# Editing an antibody Fv against YajA

The target was the YajA protein from Pseudomonadota, or possibly one domain of it.

Target sequence: MKSKPTPEQVKAARIAAGLSLKEAADTFGYQLNSWQMKESAGKASRSLSIGEYEYLLLLANQHPEYKIVKK

Starting Fv, numbered sequentially along each chain: VH: QVQLVQSGPEVKKPGASVKVSCKASGYNVLKYLMSWVRQAPGQGLEWLGWIIFYSGNTNYAQKFQGRVTMTTDTSTSTASMELRSLRSDDTAVYYCARKPPPGYITTSALLYYAADPWGQGTLVTVSS VL: DIQMTQSPVSLSASVGDRVTITCRASQSIEYVLNWYQQKPGRAPKLLIYYTDKLQTGGPSRFSGRGSETEFSLTISSLQPEDFATYYCQQNFGRRWTFGQGTKLEIK

All structures and binding effects described here were computed, and none was measured.

## CDR-H2 and the loop around target Q62

The first mutant changed I to L at VH position 52 and was predicted to boost binding. Both side chains lay against target Q62, so the contacts did not explain the gain. Leucine branches farther from the backbone than isoleucine and may simply have fitted the space better. This became the working design.

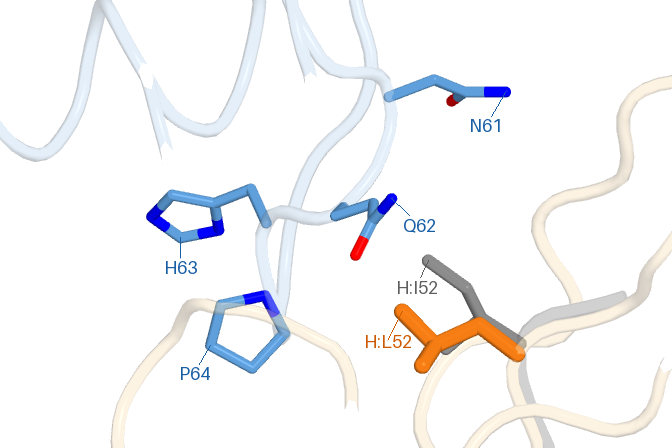
VH I to L at position 52 beside target N61, Q62, H63 and P64, with the old side chain gray, the new one orange and the target blue. In every panel, a dashed line is a polar contact in that particular model; some don't hold up in repeat predictions, and the text doesn't count them.

## CDR-L3 and its neighboring loops

Changing P to G at VH position 101 and R to P at VL position 94 left predicted binding about the same. VH 101, in CDR-H3, only grazed target Q62 either way. VL R94 had hydrogen bonded to the backbone of target L59 and rested on N61, whereas proline just brushed A16. VH I105 picked up target Q9 while VH P102 lost A16. The arginine's hydrogen bond seemed dispensable in this combination, and neither edit was kept.

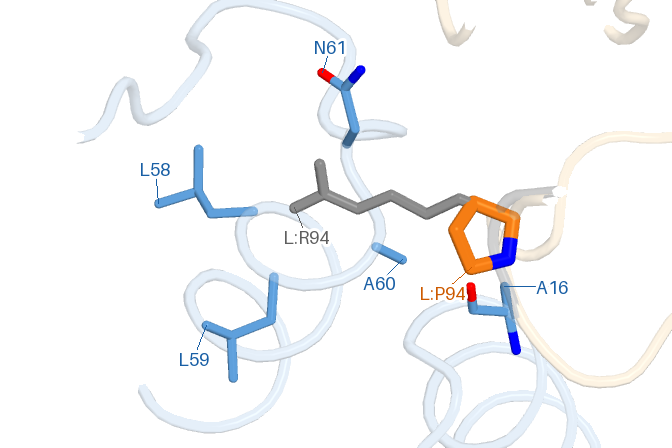
VL R to P at position 94, near target A16, L59 and N61.

A single edit, F to G at VL position 92, was predicted to diminish binding sharply. The phenylalanine had covered target I15, G18 and L19, where a helix runs into a loop. Glycine hardly reached I15, and neighboring VL G93 lost its backbone hydrogen bond to that residue. New contacts between VL R94 and target A17 did not compensate. The ring probably both buried a nonpolar patch and steadied CDR-L3, so F92 stayed.

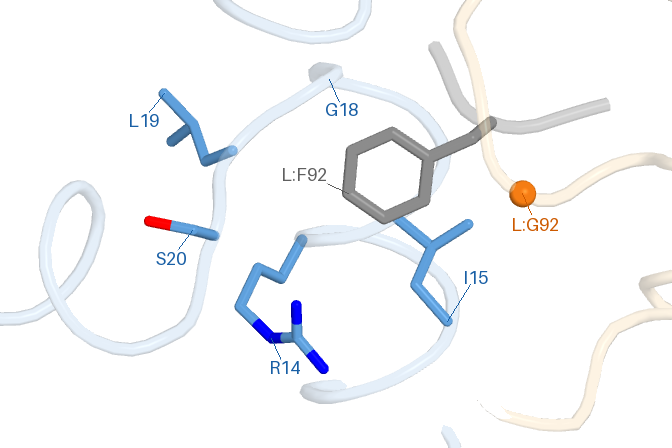
VL F to G at position 92, with target I15, G18 and L19.

Swapping T for S at VH position 107 made no appreciable difference to predicted binding. Neither residue kept a steady contact with the target from this part of CDR-H3, so the missing methyl group presumably had little to do. The working design kept threonine.

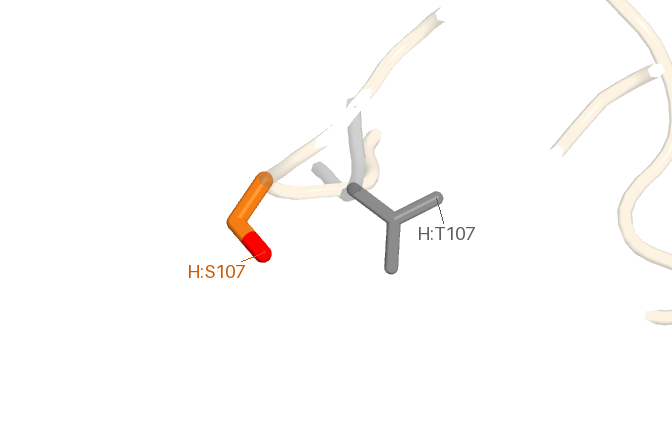
VH T to S at position 107, with no target residue close enough to draw.

The next mutant combined V to M at VL position 32 with F to Y at VL position 92. Predicted binding was greatly diminished, and the pair was dropped. Both original residues, one in CDR-L1 and one in CDR-L3, had pressed against target I15. The mutant could not be placed reliably on the target, leaving its contacts unknown. A longer side chain or an added hydroxyl may have crowded this patch.

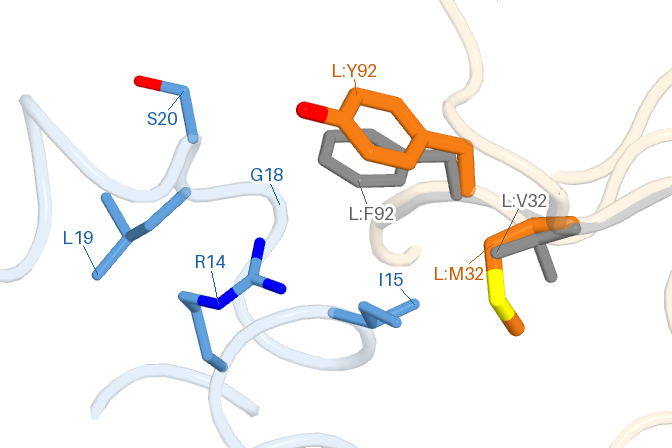
VL V to M at position 32 and F to Y at position 92, laid onto the earlier pose near target I15, G18 and L19.

Y to L at VH position 112, together with R to F at VL position 94, was predicted to diminish binding. The CDR-H3 tyrosine had lain on target A12, which leucine scarcely reached. VL F94 traded the hydrogen bond to target L59 for packing on A60 and a backbone hydrogen bond with A16, while VH N57 stopped packing on N61. Since proline had been tolerated at VL 94, the lost cover over A12 was a plausible cause, though phenylalanine could have brought its own cost. Both edits were discarded.

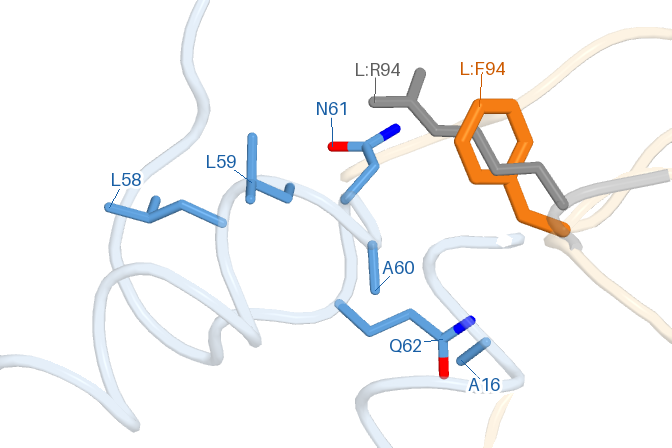
VL R to F at position 94, near target A16, L59, A60 and N61.

Pairing L to P at VH position 33 with G to N at VL position 93 was predicted to diminish binding severely. VH L33, in CDR-H1, had only skimmed target Q62, while VL G93 had made the backbone hydrogen bond with I15. No trustworthy pose emerged. Proline restricts the backbone and glycine frees it, so either edit might have distorted its loop, and neither was retained.

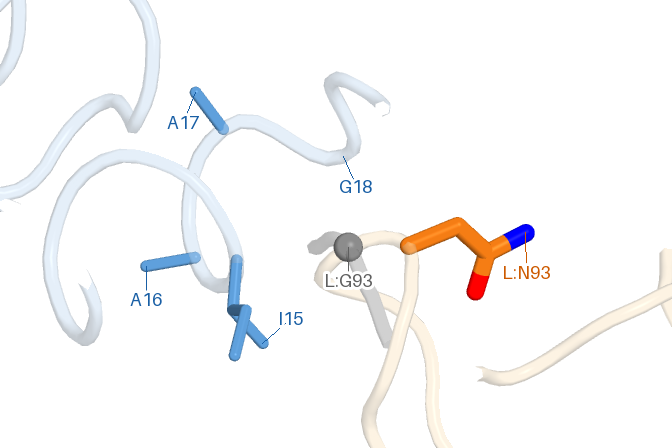
VL G to N at position 93, laid onto the earlier pose beside target I15, A16, A17 and G18.

## The heavy-chain loops across the helices and the N61 loop

With G to S at VH position 103 and Y to F at VH position 104, predicted binding held roughly level. G103 had hydrogen bonded through its backbone to target Y53, which serine only brushed. Y104 had touched target K2, Y53 and P64 and hydrogen bonded to target E54, but phenylalanine held no steady contact. Losing so much at so little cost suggested that this stretch of CDR-H3 contributed little. The working design was unchanged.

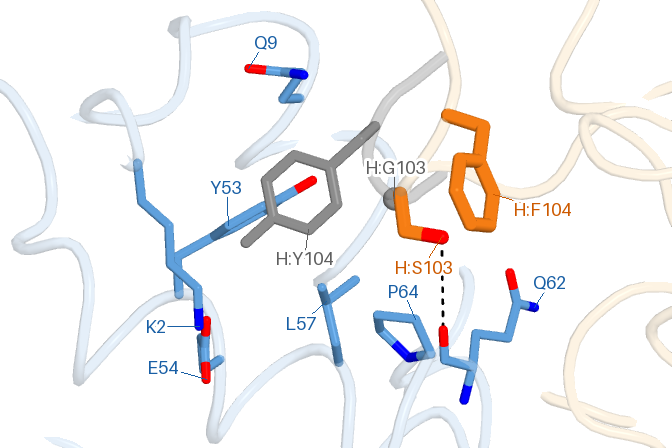
VH G to S at position 103 and Y to F at position 104, with target K2, Y53, E54 and P64.

A mutant carrying P to V at VH position 102 and E to K at VL position 30 was predicted to diminish binding heavily and was set aside. The CDR-H3 proline had nestled among target A12, A13, A16, L57 and Q62. Valine lost L57 but kept the rest and added a backbone hydrogen bond to Q62. In CDR-L1, E30 had formed a salt bridge with target R14, whereas lysine lay against S20. Charge reversal near an arginine was a likely penalty, but the loss of proline's rigidity could also have mattered.

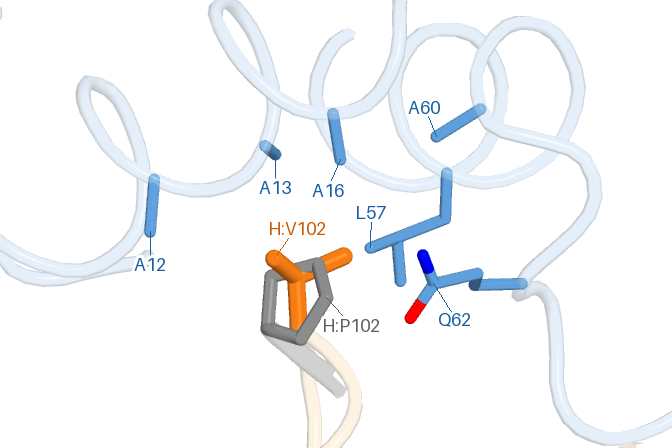
VH P to V at position 102, among target A12, A13, A16, L57 and Q62.

Two CDR-H2 edits, S to E at VH position 55 and N to Q at VH position 57, greatly diminished predicted binding. S55 had sat at the fringe of target H63 and P64. N57 had hydrogen bonded to target N61 and packed against it and K67. The mutant's pose was too uncertain to read. Glutamine's extra length may have misplaced the amide, or glutamate may have fitted poorly, so both original residues remained.

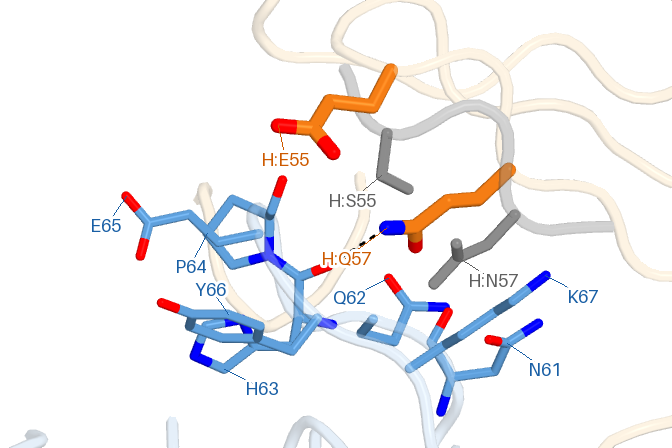
VH S to E at position 55 and N to Q at position 57, beside target N61, H63, P64 and K67.

Predicted binding was also much diminished by G to Q at VH position 103 combined with G to L at VL position 93. The backbone hydrogen bond from VH 103 moved from target Y53 to Q9. VL L93 leaned on target G18 but lost the backbone bond with I15, and VL F92 came away from G18 and L19. That disturbance resembled the damage from removing F92, which cast suspicion on the VL edit without isolating it. Both glycines were kept.

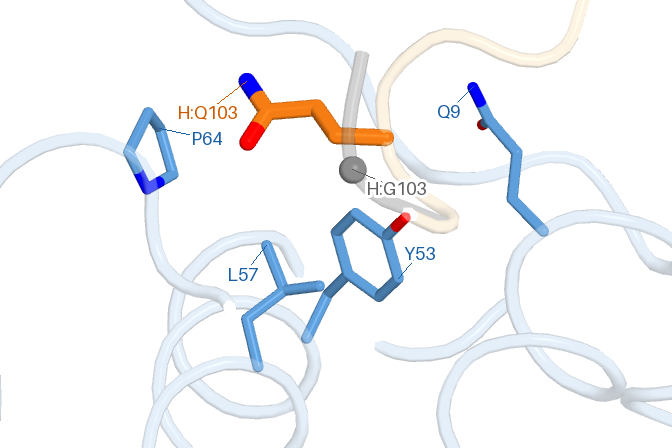
VH G to Q at position 103, near target Q9, Y53, L57 and P64.

## The edges of the interface

A to L at VH position 115, made alongside N to L at VL position 91, was predicted to boost binding. VH 115, at the base of CDR-H3, had no lasting target contact in either form, and VL 91, in CDR-L3, just grazed target I15 in both. The only new contact was VH Y104 packing on target E54, which hardly explained the gain. One or both leucines may have supported the loops from within the Fv. Both entered the working design.

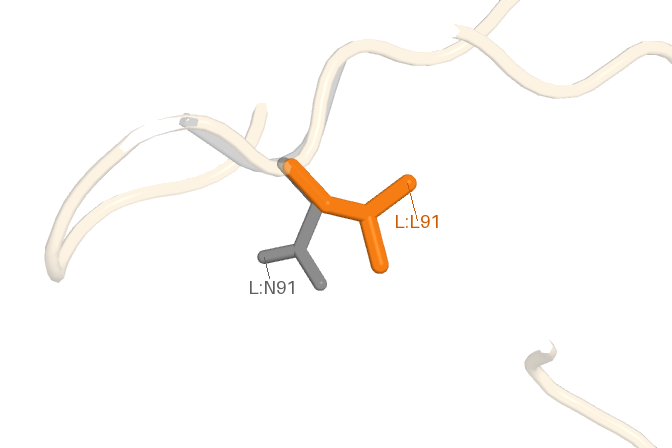
VL N to L at position 91, with no target residue close enough to draw.

Predicted binding hardly moved with T to A at VH position 58. This CDR-H2 residue hydrogen bonded to target N61 through its backbone, and alanine did the same, which probably explained why the side chain mattered so little. The edit was not carried forward.

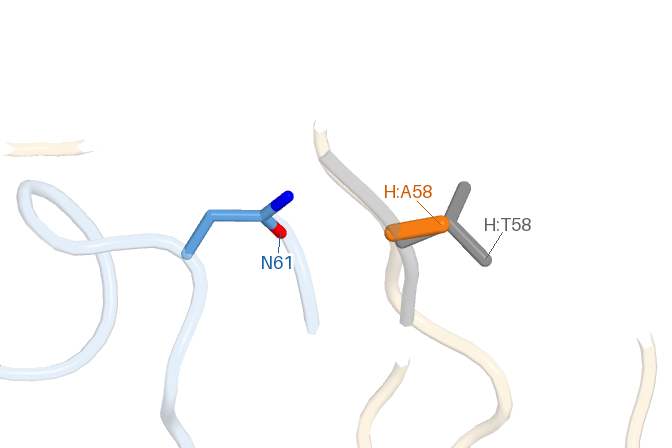
VH T to A at position 58, next to target N61.

## CDR-H3 and the loops around it

Introducing G to E at VH position 103 and Y to D at VH position 113 was predicted to diminish binding drastically. G103 had made its backbone bond to target Y53, and Y113 had covered A12 and I15. The mutant gave no dependable pose and was dropped. Replacing an aromatic ring with a short, charged group would be expected to suit that nonpolar helix face badly, although the glutamate may have contributed too.

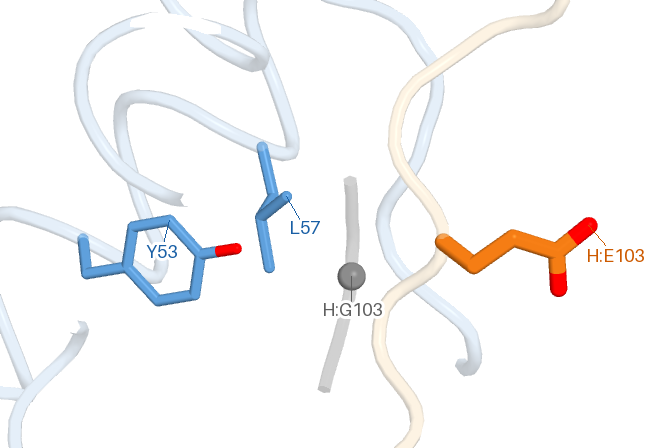
VH G to E at position 103, near target Y53 and L57.

P to V at VH position 101 plus Y to N at VH position 104 left predicted binding essentially unchanged. Valine packed on target Q62, which proline had only skimmed. Asparagine gave up the tyrosine's contacts with target K2, Y53, E54 and L57 and merely brushed Q9. Meanwhile VH P102 lost target L57 but gained packing and a backbone hydrogen bond with Q9, and VH Y112 reached E8. The loop appeared to have resettled into a comparable fit, and neither edit was adopted.

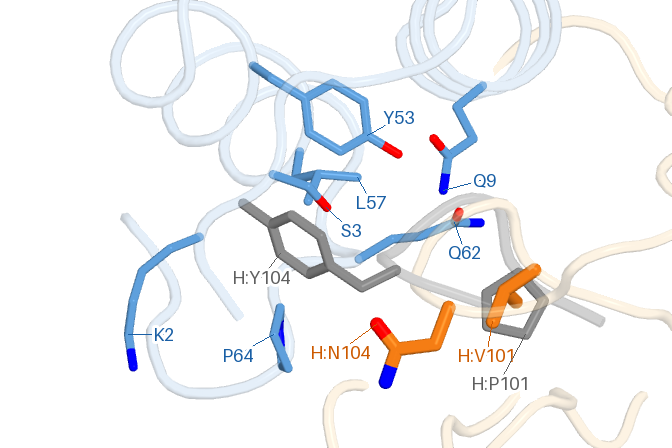
VH P to V at position 101 and Y to N at position 104, with target K2, Q9, Y53, L57 and Q62.

On its own, V to L at VL position 32 diminished predicted binding. Both residues packed on target I15, so no lost contact accounted for the result. Together with the earlier methionine mutant, it suggested a space suited to a compact side chain. Valine stayed.

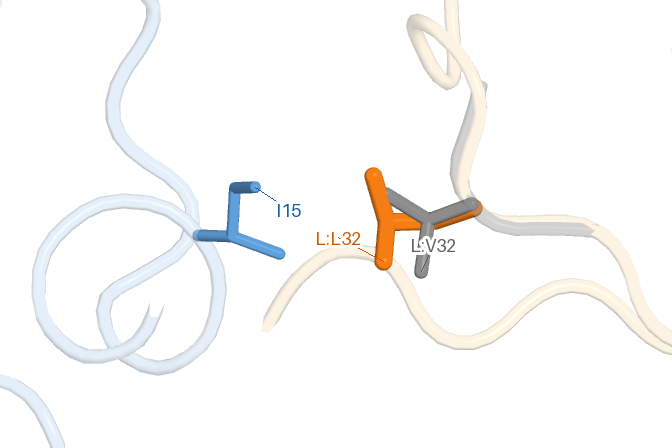
VL V to L at position 32, against target I15.

Y to L at VH position 104 was predicted neither to boost nor to diminish binding noticeably. Leucine lost the packing on target K2, Y53, E54 and L57 and the hydrogen bond to E54, only grazing Q9, while VH L33 settled against Q62. This single edit was the clearest sign that the tyrosine was replaceable despite its broad reach. The working design nevertheless kept it.

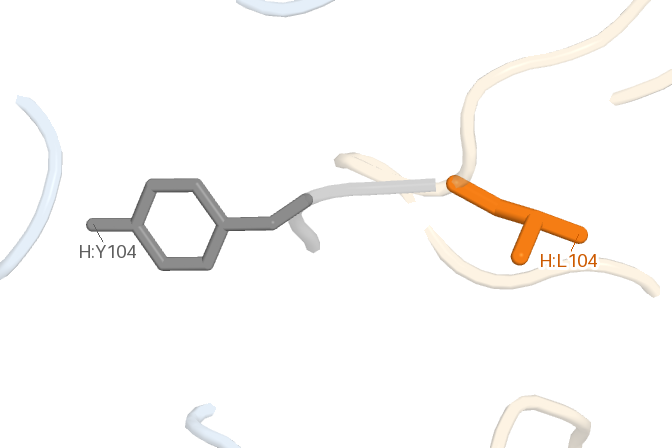
VH Y to L at position 104, with the old binder laid onto the new pose and no target residue close enough to draw.

Combining Y to E at VH position 54 with P to A at VH position 101 was predicted to boost binding, and both edits were kept. The CDR-H2 glutamate lay on target P64 as tyrosine had, with no salt bridge, and alanine, like proline, only skimmed Q62. VH L33 gained packing on target Q62 and VH Y112 on E8, while VH Y104 stopped packing on target E54. A small shift in fit may have helped, but neither edit could be credited alone.

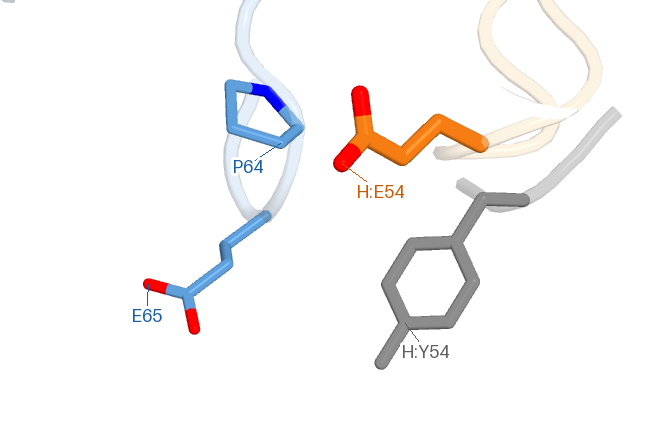
VH Y to E at position 54, beside target P64 and E65.

## What YajA wants from a binder

The best design carried L52, E54, A101 and L115 in VH and L91 in VL. It had a confidently modelled interface and was predicted to bind far better than the starting Fv.

Its sequence: VH: QVQLVQSGPEVKKPGASVKVSCKASGYNVLKYLMSWVRQAPGQGLEWLGWILFESGNTNYAQKFQGRVTMTTDTSTSTASMELRSLRSDDTAVYYCARKPAPGYITTSALLYYALDPWGQGTLVTVSS VL: DIQMTQSPVSLSASVGDRVTITCRASQSIEYVLNWYQQKPGRAPKLLIYYTDKLQTGGPSRFSGRGSETEFSLTISSLQPEDFATYYCQQLFGRRWTFGQGTKLEIK

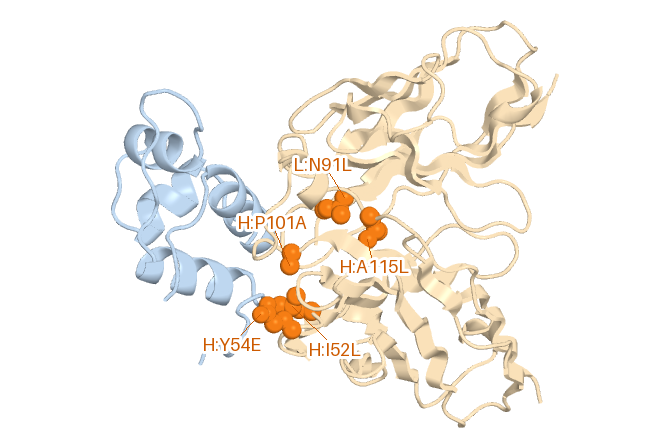
The whole final complex, with the target pale blue, the binder pale orange and the side chains that differ from the start as orange spheres.

The predictions favored close nonpolar cover over target A12, I15 and the adjoining G18 and L19. Single edits supported phenylalanine at VL 92 and compact valine at VL 32. Paired edits argued less directly for tyrosines at VH 112 and 113, proline at VH 102 and glycine at VL 93, whose backbone bonded to target I15.

Around that patch, the favored design offered VL E30 to target R14, the short amide of VH N57 to N61, and leucine at VH 52 to Q62. VH W50 packed on target N61 and Q62, and VL Y50 hydrogen bonded to K11, though neither was varied. VH 58, 101, 104 and 107 tolerated substitution, and leucines at VH 115 and VL 91 helped as a pair with almost no target contact.

The predictions weighed against removing the ring at VL 92 or enlarging VL 32. With less certainty, they also disfavored a positive charge facing target R14, an acidic residue over A12 and I15, a side chain at VL 93, long side chains at VH 103, and lengthening VH 55 and 57 together.